Walking a two-helix minibinder across the SPOCS domain of a SipL protein

A tyrosine on one of the target's strands is the landmark of this site: its ring lies where the binder's two helices both reach the surface, with greasy side chains on several sides. The target is a SipL SPOCS domain-containing protein from Erysipelotrichales, and the binder is a 78-residue minibinder. Every structure and outcome here was computed: a prediction model's interface score, not a laboratory assay, decided how each design ranked, so whether any of them truly binds is unknown.

Target sequence: MLINQNELEKLCKYLYPKLFDYKDIVLNNLEIKIDNYIHIKANLNYYNIDTKLKAIARIRVENEIIIDIKGVIKYGIINLDLNKVLKETVKDIPYLVINDESIIIDNEYIKDIKLKDEYVSIELK
Starting binder sequence: SRRRRELLRALEERQREIEREFERARERLEELEERLREGGDDEEIEEEVEEEKVIAFYLAVMVFVNSFIEFIVFFLLL

The landmark is the target's Tyr46. In the starting design it was touched by the binder's Phe22 on helix 1 and by Ala56 and Phe57 on helix 2. Elsewhere, helix 2 lay over a largely hydrophobic surface, while the start of helix 1 met a polar rim containing the target's Tyr95, Asp106 and Glu108. Each round below changed one or two binder residues in the best design so far, called the reference.

The opening round paired F57M with F75Y, both on helix 2. Phe57 had packed against the target's Tyr46, Thr51, Tyr75 and Leu80, and Phe75 against its Met1 and Ile3. The double mutant scored below the reference, which was kept. Met57 still touched Tyr46 and Tyr75 but lost Thr51 and Leu80, while the binder's new Tyr75 had no steady contact with the target. Losing aromatic surface at one position and adding a polar hydroxyl at the other may both have hurt; the pair can't be separated.

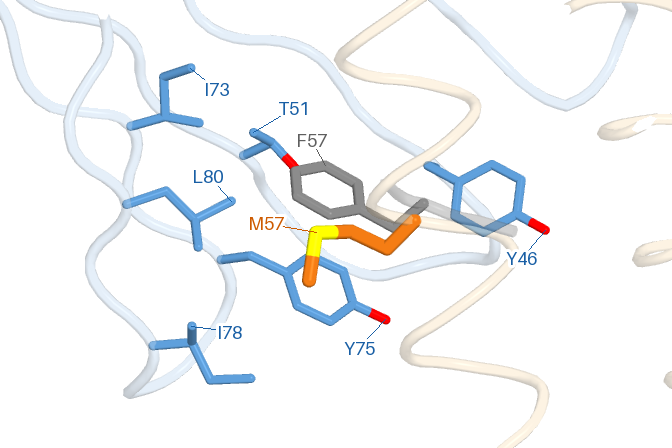
Close-up of F57M, with the old side chain in gray, the new one in orange and target residues including Tyr46, Thr51, Tyr75 and Leu80 in blue. These views use one predicted model apiece and draw its polar contacts as dashes; the discussion ignores those that don't recur across predictions.

The next round changed helix 1, with R3E and E19D. Arg3 had packed on the target's Tyr95 and Glu108 and formed a salt bridge with Asp106; Glu19 had hydrogen-bonded to Tyr22. Predicted affinity fell, and the reference stayed in place. Glu3 still lay against Tyr95, but now put a negative charge close to Asp106. Asp19 found new partners, a salt bridge with the target's Lys23 and a hydrogen bond to Tyr46. Repulsion between like charges at position 3 is a plausible cause, though the two mutations were never tested apart.

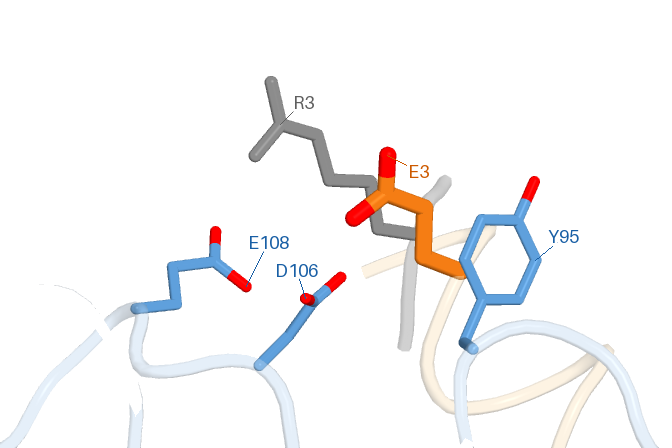
Close-up of R3E beside the target's Tyr95, Asp106 and Glu108.

S1M and F57Y came next. Ser1 had hydrogen-bonded to the target's Glu108 and packed on Tyr109, and Phe57 was back in its original role against Tyr46, Thr51, Tyr75 and Leu80. Predicted binding was essentially unchanged, so neither mutation was carried forward. Met1 kept a link to Glu108 through its own backbone, and the binder's Tyr57 rested on the target's Ile49 and Tyr75. Keeping an aromatic ring at position 57 may have helped to hold the score level, despite the different neighbors.

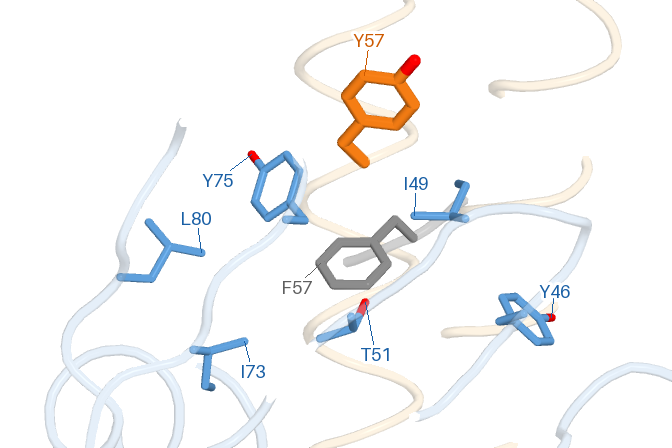
Close-up of F57Y, with target residues including Tyr46, Ile49, Tyr75 and Leu80.

The following round combined E6M and E19P on helix 1. Glu6 had hydrogen-bonded to the target's Tyr95 and packed against it, while Glu19 had made the same two kinds of contact with Tyr22. This pair scored far below the reference and was dropped. The model gave no reliable placement for either new side chain, so contacts can't explain the drop. Proline is a poor fit for the middle of a helix, which makes E19P a natural suspect, but E6M also removed a polar partner for Tyr95.

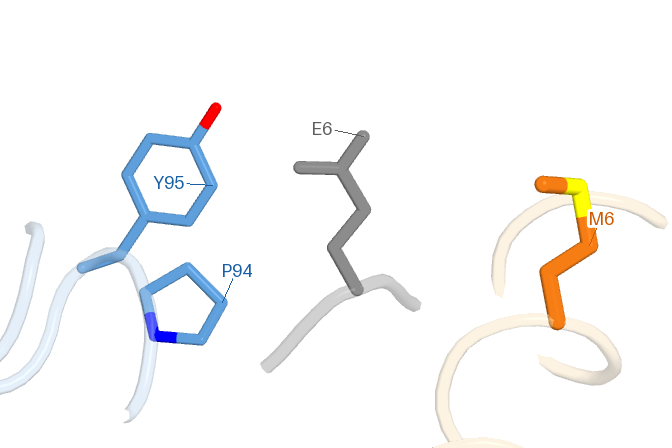
Close-up of E6M, laid onto the earlier design's pose, near the target's Pro94 and Tyr95.

Helix 2 was next, with F64R and L76Y. Phe64 had packed on the target's Tyr16 and Phe20, and Leu76 on Ile65. Predicted binding was greatly reduced, and the reference stood. Arg64 was hardly idle: it touched Tyr16, Tyr22 and Ile25, and its side chain hydrogen-bonded to Tyr16 and to the backbone of Ile25. The binder's Tyr76 stayed on Ile65. A likely cost was placing a charge where a greasy ring had been, which the new hydrogen bonds may not have repaid, but L76Y could have contributed.

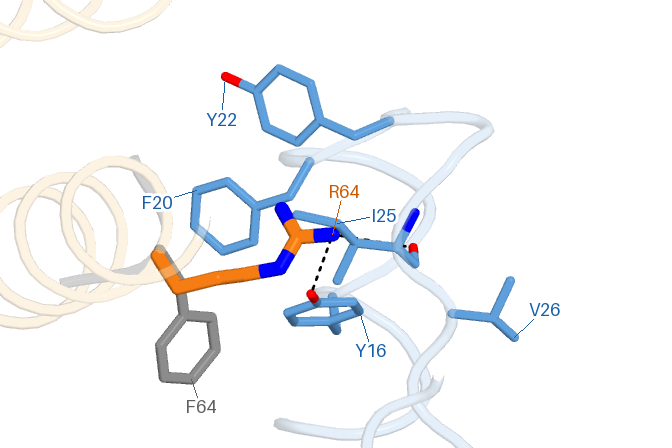
Close-up of F64R among target residues including Tyr16, Phe20, Tyr22 and Ile25.

E6R was then joined by M62F. Glu6 had its hydrogen bond and packing with the target's Tyr95; Met62, on helix 2, had packed on Thr89. The result underperformed the reference in silico by a wide margin and was not kept. As neither new side chain had a trustworthy position, the contacts leave the cause open. Position 6 had swapped a negative charge for a positive one and position 62 had gained a bulky ring, and either could have mattered.

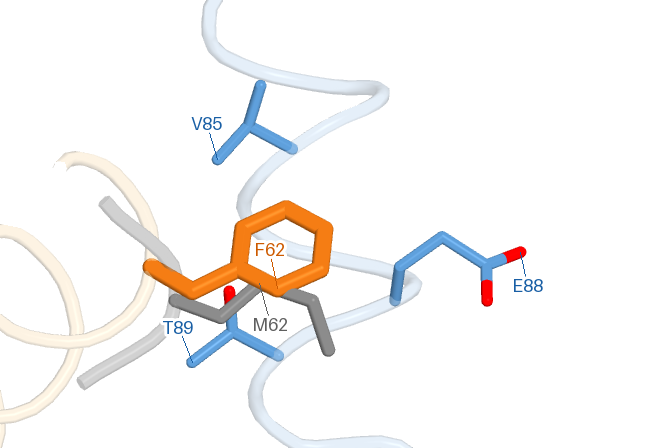
Close-up of M62F with the target's Val85, Glu88 and Thr89.

In the next round, F71M was made together with L76Y. Phe71 had packed on the target's Leu11 and Leu15, and Leu76 on Ile65. The pair scored below the reference, which carried on unchanged. Yet the contacts looked richer: Met71 touched Cys12, Leu15 and Leu19, and the binder's Tyr76 reached Ile65, Tyr109 and Ile110 and formed several hydrogen bonds around Asp106, Glu108 and Tyr109. The contact list does not account for the loss, a useful warning against judging a design by counting its neighbors.

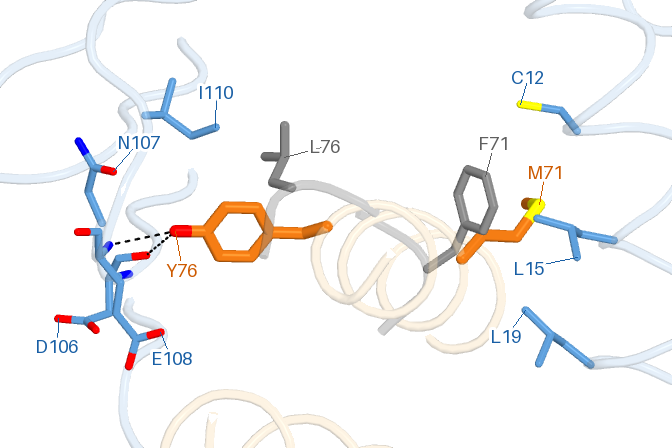
Close-up of L76Y and F71M, with target residues including Cys12, Leu15, Leu19, Asp106 and Glu108.

F64I and L77M followed. Phe64 was still packed on the target's Tyr16 and Phe20, while Leu77 had no steady contact with the target. This design scored above the reference and replaced it, so Ile64 and Met77 were carried forward. Ile64 turned to Leu44, Tyr46 and Thr51, while the binder's Phe22 gained contacts with Tyr47 and Ile49. A smaller greasy side chain may simply have fitted better here. Met77 also lacked a steady contact, so position 64 is the likelier source of the gain, but that was not tested alone.

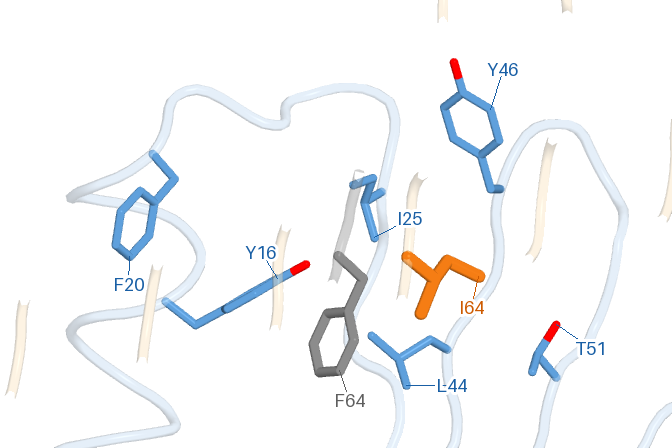
Close-up of F64I, with target residues including Tyr16, Phe20, Leu44, Tyr46 and Thr51.

Against this new reference came S67P and E70Q. Ser67 had hydrogen-bonded to the target's Tyr16, and Glu70 had packed on Phe20. Predicted affinity fell sharply, and both mutations were discarded. Pro67 packed on Phe20 and Tyr22 but lost the hydrogen bond to Tyr16; Gln70 stayed on Phe20. Losing that polar contact, along with proline's poor fit within a helix, is a reasonable explanation, provided E70Q was not itself to blame.

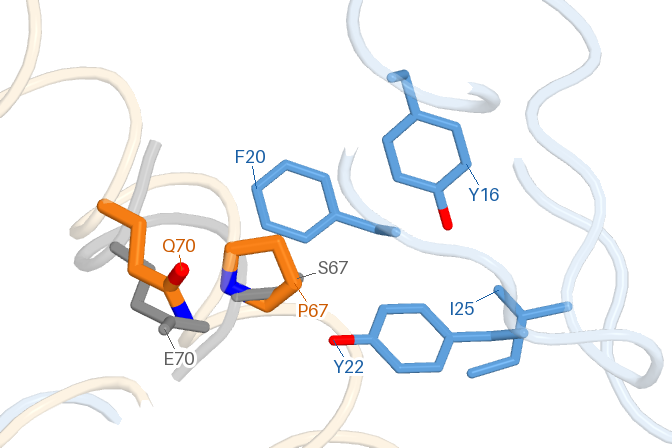
Close-up of S67P and E70Q near the target's Tyr16, Phe20, Tyr22 and Ile25.

R3K and I72L were tried next. In the reference, Arg3 packed on the target's Tyr95 and Glu108 and formed salt bridges with Asp106 and Glu108, while Ile72 only grazed Ile67 and Ile105. The score barely moved, and the reference was retained. Lys3 kept Tyr95 and the salt bridge with Asp106 but lost Glu108; Leu72 settled more firmly on Ile67 and Ile105. Preserving the positive charge probably preserved most of what position 3 offered.

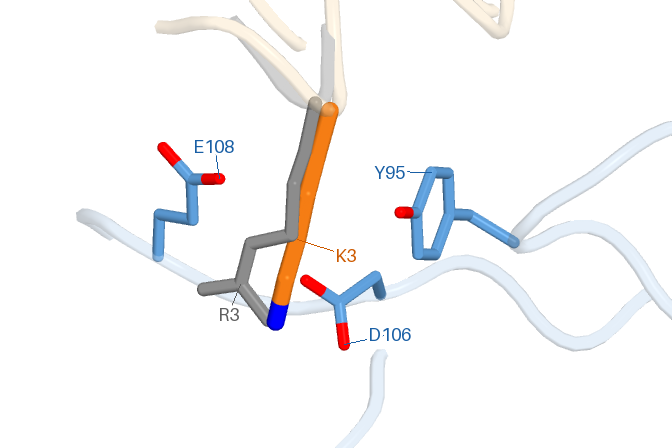
Close-up of R3K beside the target's Tyr95, Asp106 and Glu108.

E70Q then returned on its own. Glu70 had packed on the target's Phe20. Predicted binding was unchanged, and the mutation was not carried forward. Gln70 held the same contact, being close to glutamate in size though without its charge. This round also sheds light on S67P: since E70Q alone did little, the earlier large drop most likely needed the proline.

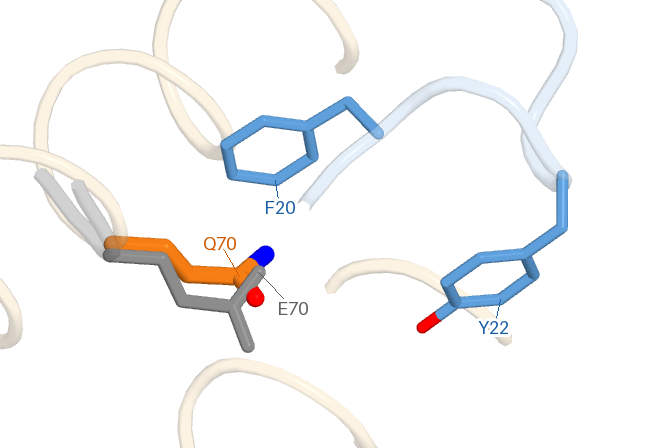
Close-up of E70Q with the target's Phe20 and Tyr22.

L76F was another single mutation. Leu76 had packed on the target's Ile65. The variant scored level with the reference, which remained in use. Phe76 reached Ile67 and Ile113 as well as Ile65, while the binder's Arg3 lost its packing on Glu108. The larger ring suited the greasy surroundings, but its added contacts brought no predicted gain.

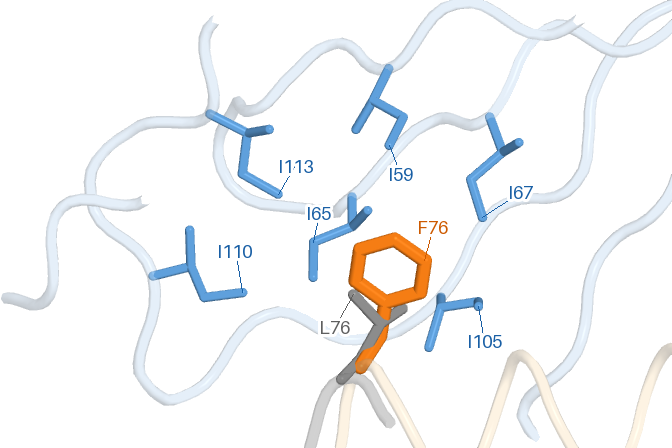
Close-up of L76F among target residues including Ile65, Ile67, Ile110 and Ile113.

The next pair was I18M and F68L. Ile18, on helix 1, had made only marginal contact with the target's Thr89; Phe68, on helix 2, had packed on Ile40 and Leu53. The double mutant fell far below the reference in silico and was rejected. Met18 had no steady contact, and Leu68 met Ile40 and Leu53 only faintly. The loss of a large aromatic side chain at position 68 is the more likely reason, although I18M was not tested separately.

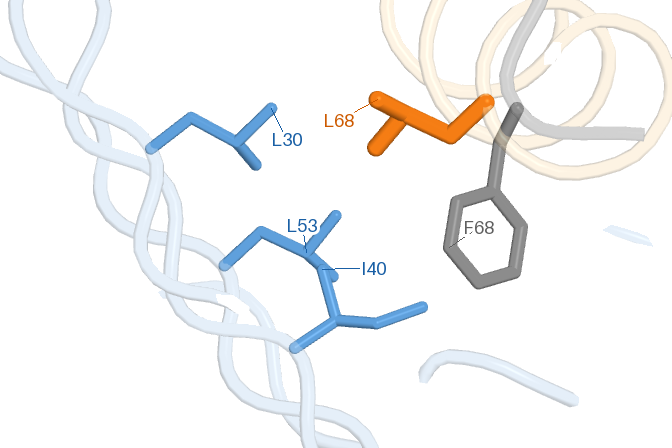
Close-up of F68L, with the old binder laid onto the new pose, near the target's Leu30, Ile40 and Leu53.

Y58N was then combined with F75W. The binder's Tyr58 had packed on the target's Leu80, Val85 and Glu88 and hydrogen-bonded to Glu88; Phe75 had packed on Leu8 and Leu11. Predicted affinity neither rose nor fell appreciably, so the reference was kept. Asn58 retained only a faint touch on Leu80, while Trp75 added Cys12 and Leu15. The larger aromatic surface at 75 may have offset the loss at 58, but the pair alone can't show that.

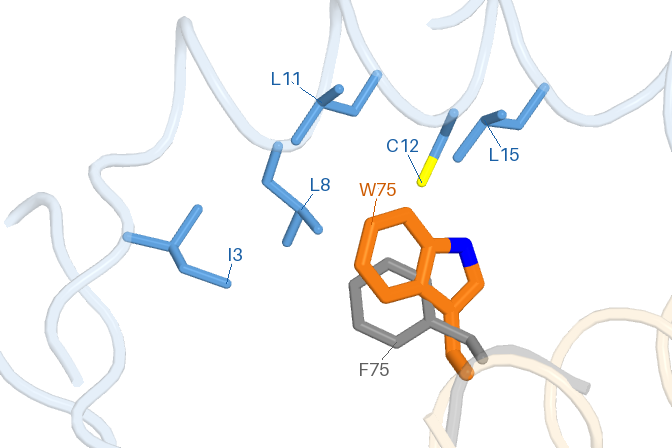
Close-up of F75W, with target residues including Leu8, Leu11, Cys12 and Leu15.

V61A was made alone. Val61, on helix 2, had packed on the target's Ile73 and Leu80. Predicted binding improved, and Ala61 joined the reference. The alanine kept Ile73 and gave up Leu80, while the binder's Phe57 gained Ile78 and its Phe68 moved from Ile40 to Tyr16. The smaller side chain may have given its neighbors room to settle. Because nothing else was mutated, the gain belongs to this change.

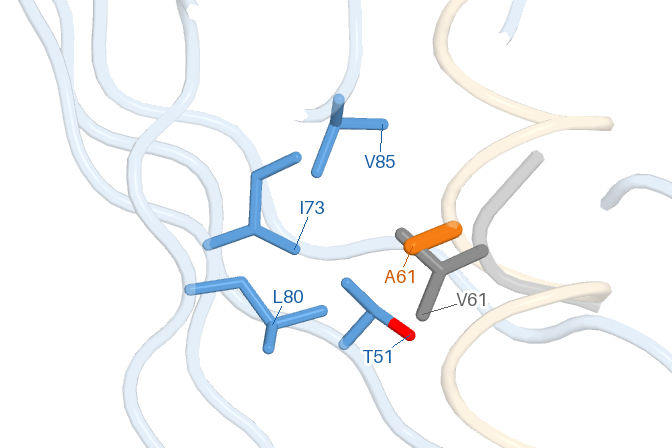
Close-up of V61A with the target's Thr51, Ile73, Leu80 and Val85.

L7V and F57A were then added to that design. Leu7 had packed on the target's Leu96, and Phe57 on Ile49, Lys74, Tyr75, Ile78 and Leu80. The combination outperformed the reference in silico and took its place. Val7 shifted to Pro94 and Tyr95, and Ala57 kept only Tyr75 and Ile78. Nearby, the binder's Tyr58 gained a hydrogen bond to the backbone of Lys84, while Glu6 lost its contacts with Tyr95. Trimming two greasy side chains may have eased the packing, but the credit can't be divided.

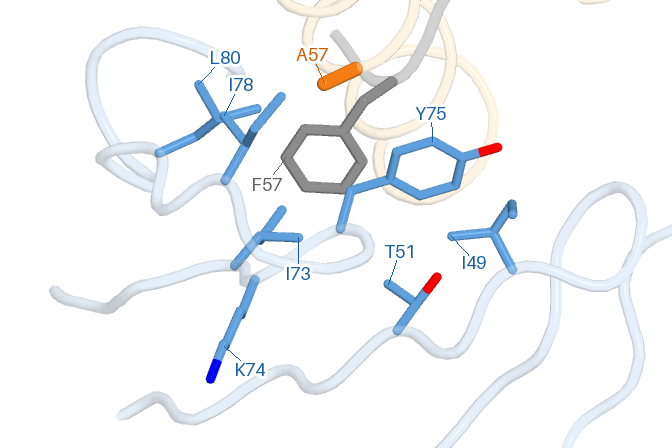
Close-up of F57A, with target residues including Ile49, Tyr75, Ile78 and Leu80.

That last design was the overall best, predicted to bind far better than the starting one. It carries L7V, F57A, V61A, F64I and L77M, and its modelled interface is confident.

Final binder sequence: SRRRREVLRALEERQREIEREFERARERLEELEERLREGGDDEEIEEEVEEEKVIAAYLAAMVIVNSFIEFIVFFLML

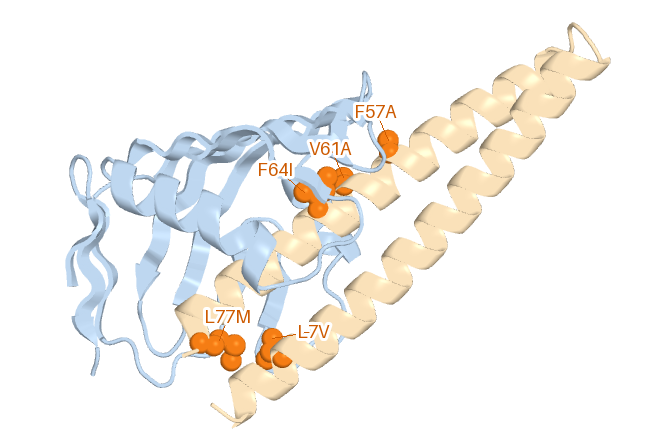
The whole final complex, with the target in pale blue, the binder in pale orange and the side chains that differ from the start as orange spheres.

What does this target want from a binder? At the polar rim, the predictions favor a positive charge at position 3, facing the target's Asp106 and Glu108: lysine held the score in its pair, while glutamate was in a losing one. Position 6 is less clear. Both replacements of Glu6 came in pairs that fared very badly, yet the final design keeps Glu6 without its hydrogen bond to Tyr95.

Along the middle of helix 2, small or medium greasy side chains look best. Alanine at 61 is the firmest lesson, having been tested alone. Alanine at 57 and isoleucine at 64 each arrived in a winning pair, so they deserve a little more caution. Large side chains are not ruled out at 57, where tyrosine held level in its pair, but a charge at 64 looks risky.

Further along, the predictions favor keeping Phe68 and Phe71 against the target's hydrophobic surface, since replacing either was part of a losing pair. Position 76 accepts leucine or phenylalanine, while tyrosine appeared only in losing pairs. At 75, phenylalanine is a sound default; tryptophan was tolerated in its pair. Ser67 is worth keeping for its hydrogen bond to the target's Tyr16, whereas position 70 tolerates either glutamate or glutamine.

Above all, avoid proline within the helices and negative charge beside the acidic rim, and don't assume that a bigger side chain or a longer list of contacts means a better predicted binder.